# Tuning a minibinder against a Fodinibius LuxR-family regulator

Target, a LuxR-family regulatory protein from Fodinibius: MDREQKSSNQPSEKYTQALLKLSSREGEVLKLIIEDKTTSEIANDLHLSVRTIENHRYRICKKLNLRGRGALKRWIENVKSSTS

Starting binder, a 94-residue minibinder: SEAARRAAQERLGRLFEQVAQKAKDVARLAMSGKATPGERQEGLRTLKMLYDSLKWLRGQMRKAGAAERTLRKAKSVIRQIKALIERLEAVIAQ

Predicted structure:
């Protein structure tokens, strides 16, 4: 257990595959969501409006083919629970 | 099982190649004379995320039993991407 690559904000195969499909801005937003930042915190970190972050979340869901309420949350939980 | 490890090596290798290619493309665009300062910063942050994914992928390839020469080639590619990050940081600092 010398590495903590899978603790909270490290890559996984699913996350890496997502980065291939997403724009640069969408990838940044996804990373921050995985790090458990709120929409407000992400907006502050990236100097964007909350509405803009919500639009990025919508586009992330479309590009990852995540449909329905809670789908992104479940996807993120899966990414975090994927160890190596 | 042996079959599962071999399949993992192939899958991880293909993913590594795709991420490395995207990293090179992101760097090329961010360093282009047409890139705005904002586009350069976005490119840099993305390049760092892809770099982290490449390092992680190499670790997974090792765990899956990838040949030593494959791991050396992956390390060489990762060093190339790190050099691109440093060059882009220098461009932004100008």
């Amino acid at each position: 257990m010398d590495r903590e690559q899978k603790s909270s904000n490290q890559p996984s195969e699913k996350y890496t595959q997502a980065l291939l499909k997403l724009s640069s801005r969408e990838g940044e937003v996804l990373k921050l969501i995985i790090e458990d930042k709120t929409t407000s915190e992400i907006a502050n970190d990236l100097h964007l409006s909350v509405r803009t972050i919500e639009n990025h979340r919508y586009r992330i869901c479309k590009k990852l083919n995540l449909r329905g309420r809670g789908a992104l949350k479940r996807w993120i939980e899966n990414v975090k629970s994927s160890t190596s | 099982s042996e079959a599962a490890r071999r399949a993992a090596q192939e899958r991880l290798g293909r993913l590594f190649e795709q991420v490395a290619q995207k990293a090179k493309d992101v760097a090329r665009l961010a360093m282009s004379g047409k890139a705005t300062p904002g586009e350069r910063q976005e490119g840099l942050r993305t390049l760092k995320m892809l770099y982290d994914s490449l390092k992680w992928l190499r670790g997974q390839m090792r765990k899956a039993g990838a040949a030593e020469r494959t791991l050396r080639k992956a390390k060489s590619v990762i060093r190339q991407i790190k050099a691109l990050i440093e060059r882009l940081e220098a461009v932004i600092a100008q």

The binder initially laid two helices against a mostly helical site. Helix 1 ran along target Glu13, Thr16, Gln17 and Leu20, while helix 2 reached from target Pro11 past Leu19 to Arg25, Glu28 and Lys31. All structures and binding outcomes here were computed, and none was measured.

## Step 1: Ser53Asn

The Ser53Asn variant's affinity was estimated to be higher than the starting design's. On helix 2, asparagine kept serine's hydrogen bond to target Thr16 and also reached target Leu19. That extra reach probably helped, despite small contact losses on helix 1. This became the running best.

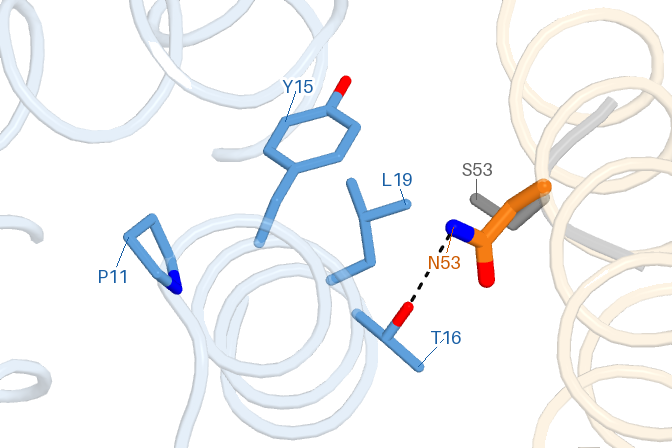
Ser53Asn beside target Tyr15, Thr16 and Leu19, with the old side chain gray, the new one orange and target residues blue. Here and below, any dashes link polar atoms that lie close in one sampled model; the text goes by what most predictions agree on, which may be fewer bonds.

## Step 2: Arg11Met and Val19Glu

With Arg11Met and Val19Glu, binding was expected to fall sharply, and no reliable complex emerged. On helix 1, Arg11 had formed a salt bridge with target Glu13, and Val19 had rested against target Leu20. Either losing the charge pair or placing a carboxylate against leucine could have been responsible.

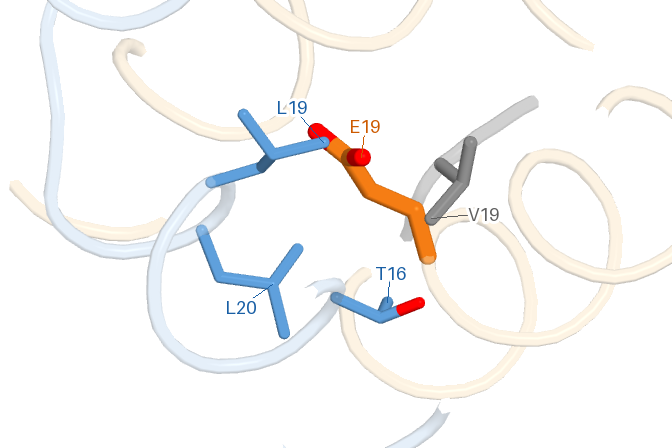
Val19Glu with target Thr16, Leu19 and Leu20.

## Step 3: Asn53Gly

Asn53Gly was predicted to underperform the running best by a wide margin. Glycine lost the hydrogen bond to target Thr16 and the packing on target Leu19, which this pose apparently needed.

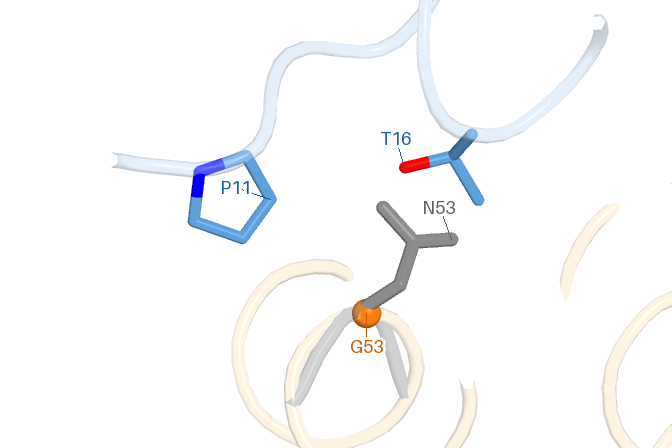
Asn53Gly near target Pro11 and Thr16, with the old binder overlaid on the new pose.

## Step 4: Gln18Phe

Carrying Gln18Phe, the binder formed a much weaker predicted interaction. Glutamine on helix 1 had lain against target Leu20, whereas phenylalanine met target Ser12 and Glu13 in a different pose. The rigid ring may have fitted the original arrangement poorly.

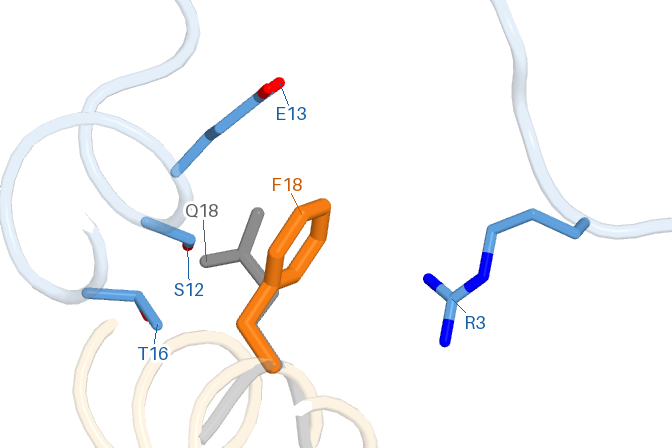
Gln18Phe near target Ser12, Glu13 and Thr16, with the old binder overlaid on the new pose.

## Step 5: Ala83Lys

The Ala83Lys variant's estimated affinity was close to that of the running best. Neither side chain at this helix 3 position made lasting contact with the target. Alanine was kept.

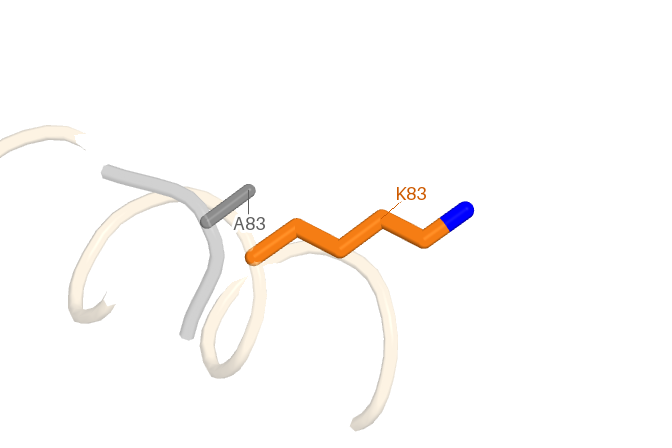
Ala83Lys, with no target residue close enough to draw.

## Step 6: Leu12Tyr and Lys22Trp

Once Leu12Tyr and Lys22Trp were introduced, binding was expected to drop steeply, with no dependable pose. On helix 1, Leu12 had only grazed target Glu13, but Lys22 had hydrogen-bonded to the backbone of target Leu19 and Leu22 and packed against target Leu20. Losing those bonds was a plausible cause, though the mutations were not separated.

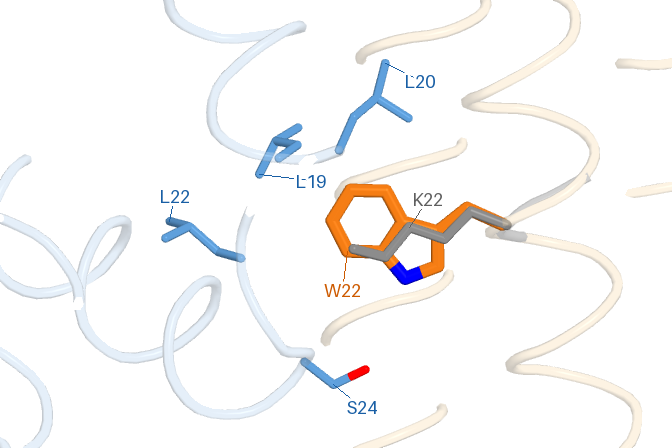
Lys22Trp overlaid on the earlier pose, near target Leu19, Leu20 and Leu22.

## Step 7: Leu12His

Leu12His fell behind the running best in predicted binding. Both side chains merely brushed target Glu13, so the contacts did not explain the decline.

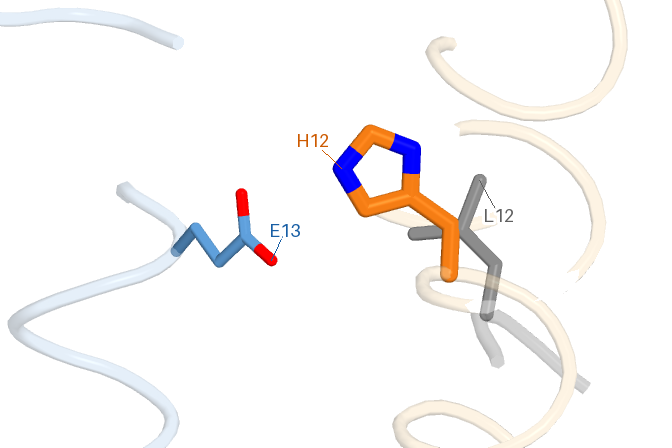
Leu12His beside target Glu13.

## Step 8: Leu57Ile

With Leu57Ile, the modelled interaction was weaker. Leucine on helix 2 had packed against target Thr16, which isoleucine scarcely reached. Branching nearer the backbone probably spoiled the fit.

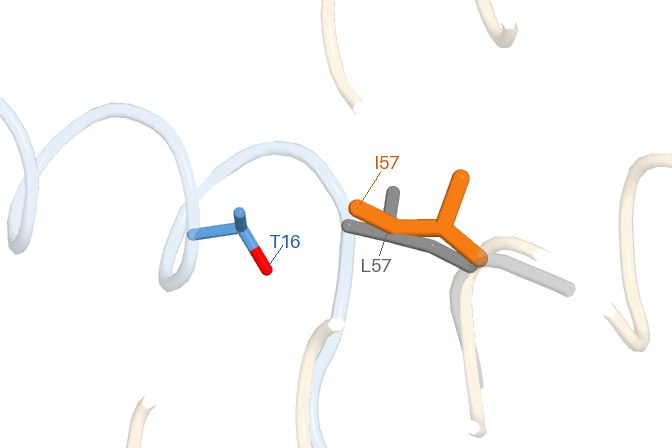
Leu57Ile beside target Thr16.

## Step 9: Lys22Glu

The Lys22Glu variant's affinity was estimated to be far lower, and it found no convincing pose. Lysine's amino group can donate hydrogen bonds to backbone carbonyls, such as those of target Leu19 and Leu22. Glutamate's carboxylate cannot, and was probably repelled.

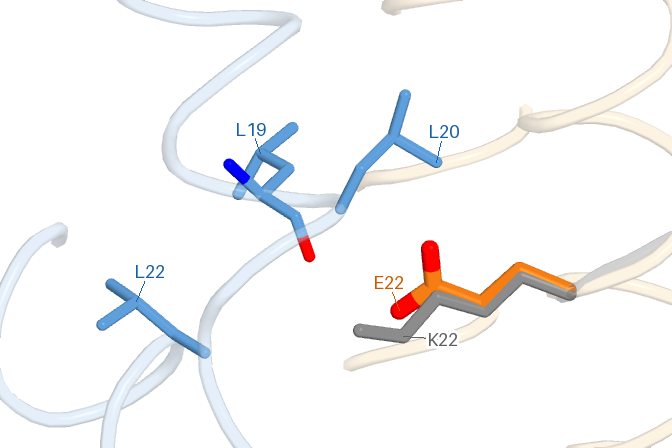
Lys22Glu overlaid on the earlier pose, near target Leu19, Leu20 and Leu22.

## Step 10: Leu50Tyr and Asn53Asp

With Leu50Tyr and Asn53Asp, binding was expected to decrease greatly, and the complex could not be modelled reliably. Both original helix 2 residues had touched target Leu19, and Asn53 had hydrogen-bonded to target Thr16. Tyrosine's shape or a partly buried aspartate could each have disturbed this patch.

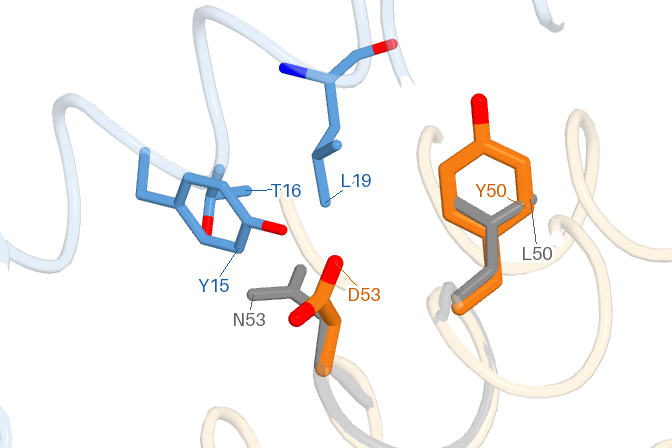
Leu50Tyr and Asn53Asp overlaid on the earlier pose, near target Tyr15, Thr16 and Leu19.

## Step 11: Val19Ser

Val19Ser trailed the running best badly in predicted binding. Small, polar serine made only glancing contact with target Thr16 and Leu20. As with the pair containing Val19Glu, the result suggested that target Leu20 needed a nonpolar partner here.

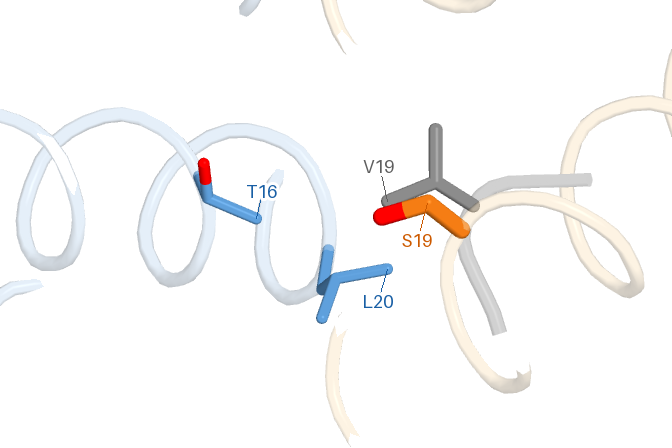
Val19Ser with target Thr16 and Leu20.

## Step 12: Leu15His and Leu57Val

Carrying Leu15His and Leu57Val, the binder had a far weaker predicted interaction and no trustworthy pose. The two leucines, one from each contacting helix, had packed against target Thr16. Histidine is more polar and valine shorter, so either could have loosened that packing.

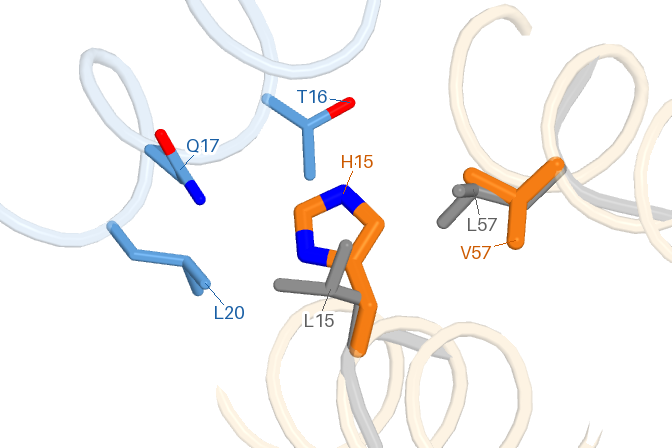
Leu15His and Leu57Val overlaid on the earlier pose, near target Thr16, Gln17 and Leu20.

## Step 13: Leu50Trp and Gln60Arg

Affinity with Leu50Trp and Gln60Arg was estimated to be far higher. On helix 2, Leu50 had packed against target Leu19, whereas tryptophan, whose ring carries an NH donor, hydrogen-bonded to that residue's backbone. Gln60 had lacked a stable partner, but the longer arginine lay against target Lys80 and hydrogen-bonded to its backbone.

The pose shifted. Binder Leu12, Leu15 and Phe16 gained packing on target Ser12, Gln17 and Thr16, respectively. Binder Lys22 lost its backbone bonds, and binder Glu42 its salt bridge to target Arg25. The new anchors probably outweighed these losses, though neither mutation could be credited alone. Both were carried into the new running best.

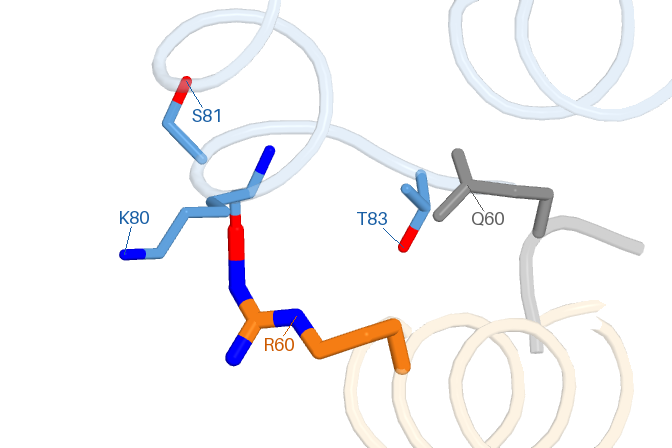
Gln60Arg near target Lys80, Ser81 and Thr83, with the old binder overlaid on the new pose.

## Step 14: Glu10Asp

With Glu10Asp, binding was expected to stay level. This helix 1 position had no persistent target contact before or after, and the charge was unchanged. Glutamate stayed.

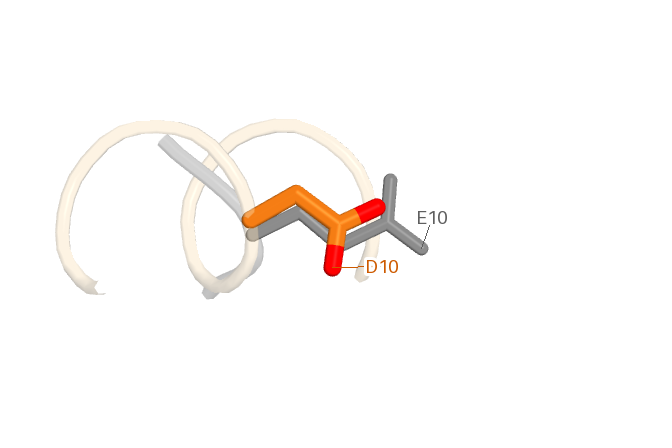
Glu10Asp, with no target residue close enough to draw.

## Step 15: Lys22Tyr and Arg45Gln

Lys22Tyr with Arg45Gln was predicted to underperform the running best severely. Tyrosine preserved lysine's packing on target Leu20. On helix 2, Arg45 had spanned target Ser24, Arg25 and Glu28, while glutamine hardly reached Ser24, and other contacts faded too. Lost reach may have outweighed relief from charge repulsion with target Arg25, although tyrosine could also have contributed.

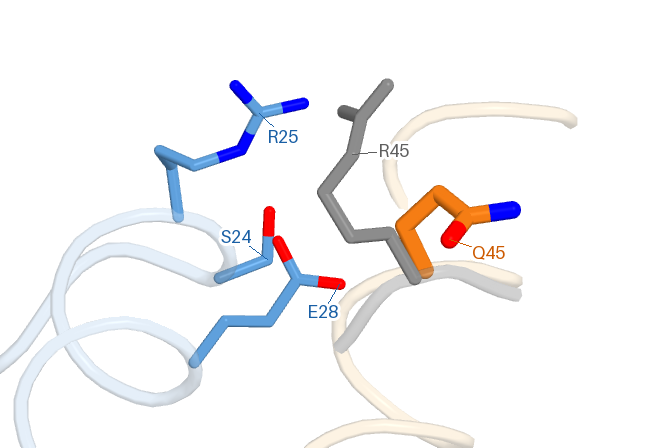
Arg45Gln with target Ser24, Arg25 and Glu28.

## Step 16: Met49Leu

Carrying Met49Leu, the binder formed a much weaker modelled interaction. Leucine on helix 2 kept methionine's contacts with target Gly27 and Glu28 and added target Ser24. However, binder Arg45 lost target Ser24, and binder Asn53 lost its hydrogen bond to the target Gly27 backbone. The branched side chain may have displaced neighbours that flexible methionine accommodated.

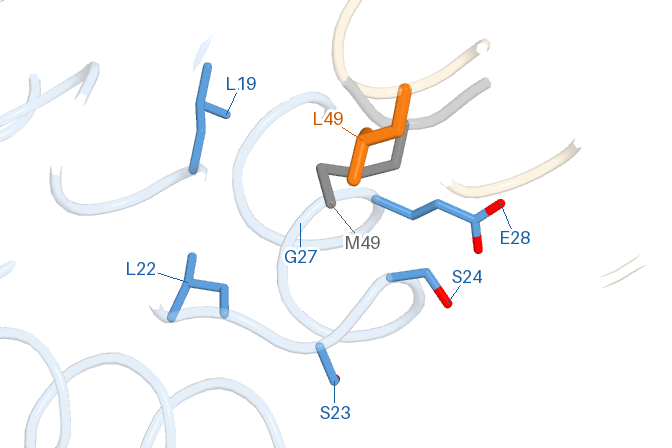
Met49Leu with target Ser24, Gly27 and Glu28.

## Step 17: Asn53Gly and Ala64Ser

Affinity with Asn53Gly and Ala64Ser was estimated to be close to that of the running best. Glycine gave up hydrogen bonds to target Tyr15 and the Gly27 backbone, plus packing on target Lys31, while binder Trp50 gained packing on target Leu19. Position 64, on helix 2, only skimmed the target's tail either way. The shifted interface perhaps depended less on asparagine than the pose in step 3 had. Neither mutation was kept.

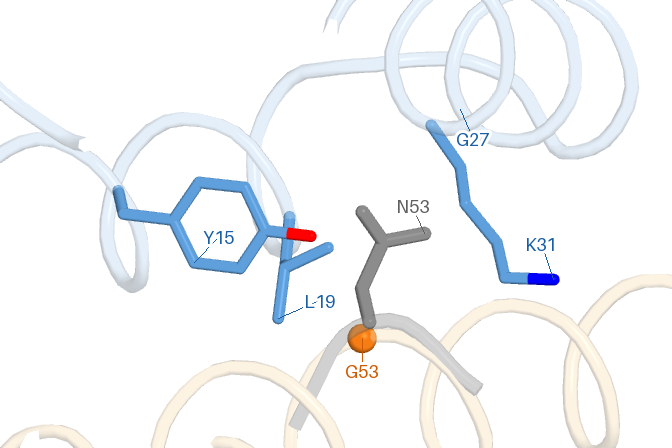
Asn53Gly with target Tyr15, Leu19, Gly27 and Lys31.

## Step 18: Ala64Ser

With Ala64Ser alone, binding was expected to remain level. Serine packed against target Thr83, which alanine had only brushed, without evident benefit. It was therefore unlikely to have offset glycine in step 17. Alanine was retained.

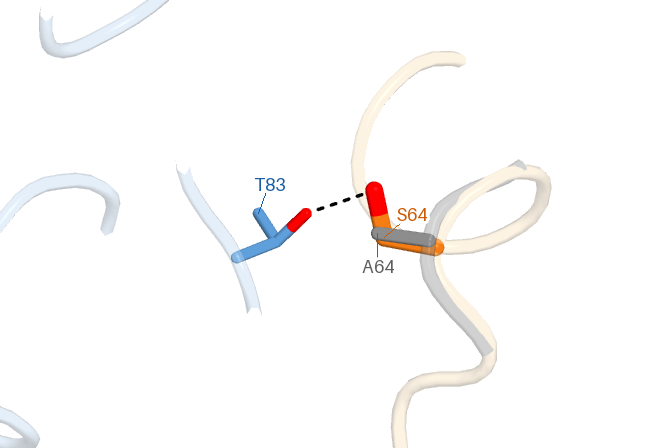
Ala64Ser beside target Thr83.

## What this target wants

The best design came from step 13 and carried Ser53Asn, Leu50Trp and Gln60Arg. Its interface was modelled with confidence, and its predicted binding far exceeded the starting design's.

Final binder: SEAARRAAQERLGRLFEQVAQKAKDVARLAMSGKATPGERQEGLRTLKMWYDNLKWLRGRMRKAGAAERTLRKAKSVIRQIKALIERLEAVIAQ

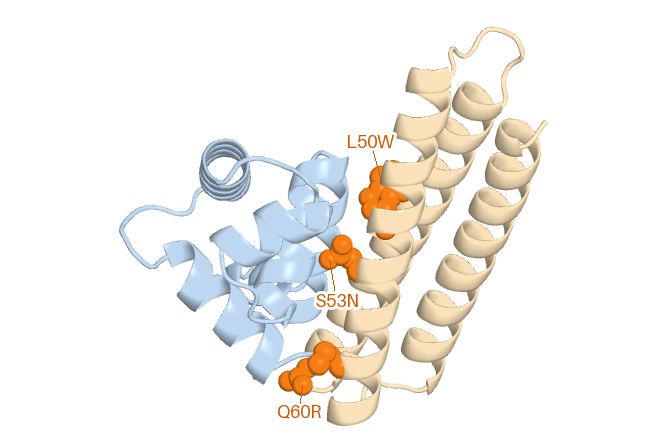
The final complex, with the target pale blue, the binder pale orange and side chains that differ from the start as orange spheres.

The predictions favored nonpolar packing around target Thr16, Leu19 and Leu20, including binder Leu15 and Val19, with leucine preferred at binder position 57. On helix 2, they favored Trp50 and Arg60 together, donating hydrogen bonds to the backbone of target Leu19 and Lys80. Between them, binder Trp56 covered target Tyr15, Lys31, Ile34, Val79 and Lys80, though it was never varied. Asparagine suited binder position 53, but seemed less critical after the shift.

Long, flexible side chains were favored elsewhere: methionine at binder position 49, lysine at 22 and, less certainly, arginine at 11 and 45. The predictions argued against polar residues at binder position 19, glutamate at 22, phenylalanine at 18, histidine at 12, and even the conservative swaps Met49Leu and Leu57Ile. Mutations at the peripheral binder positions 10, 64 and 83 offered no predicted gain.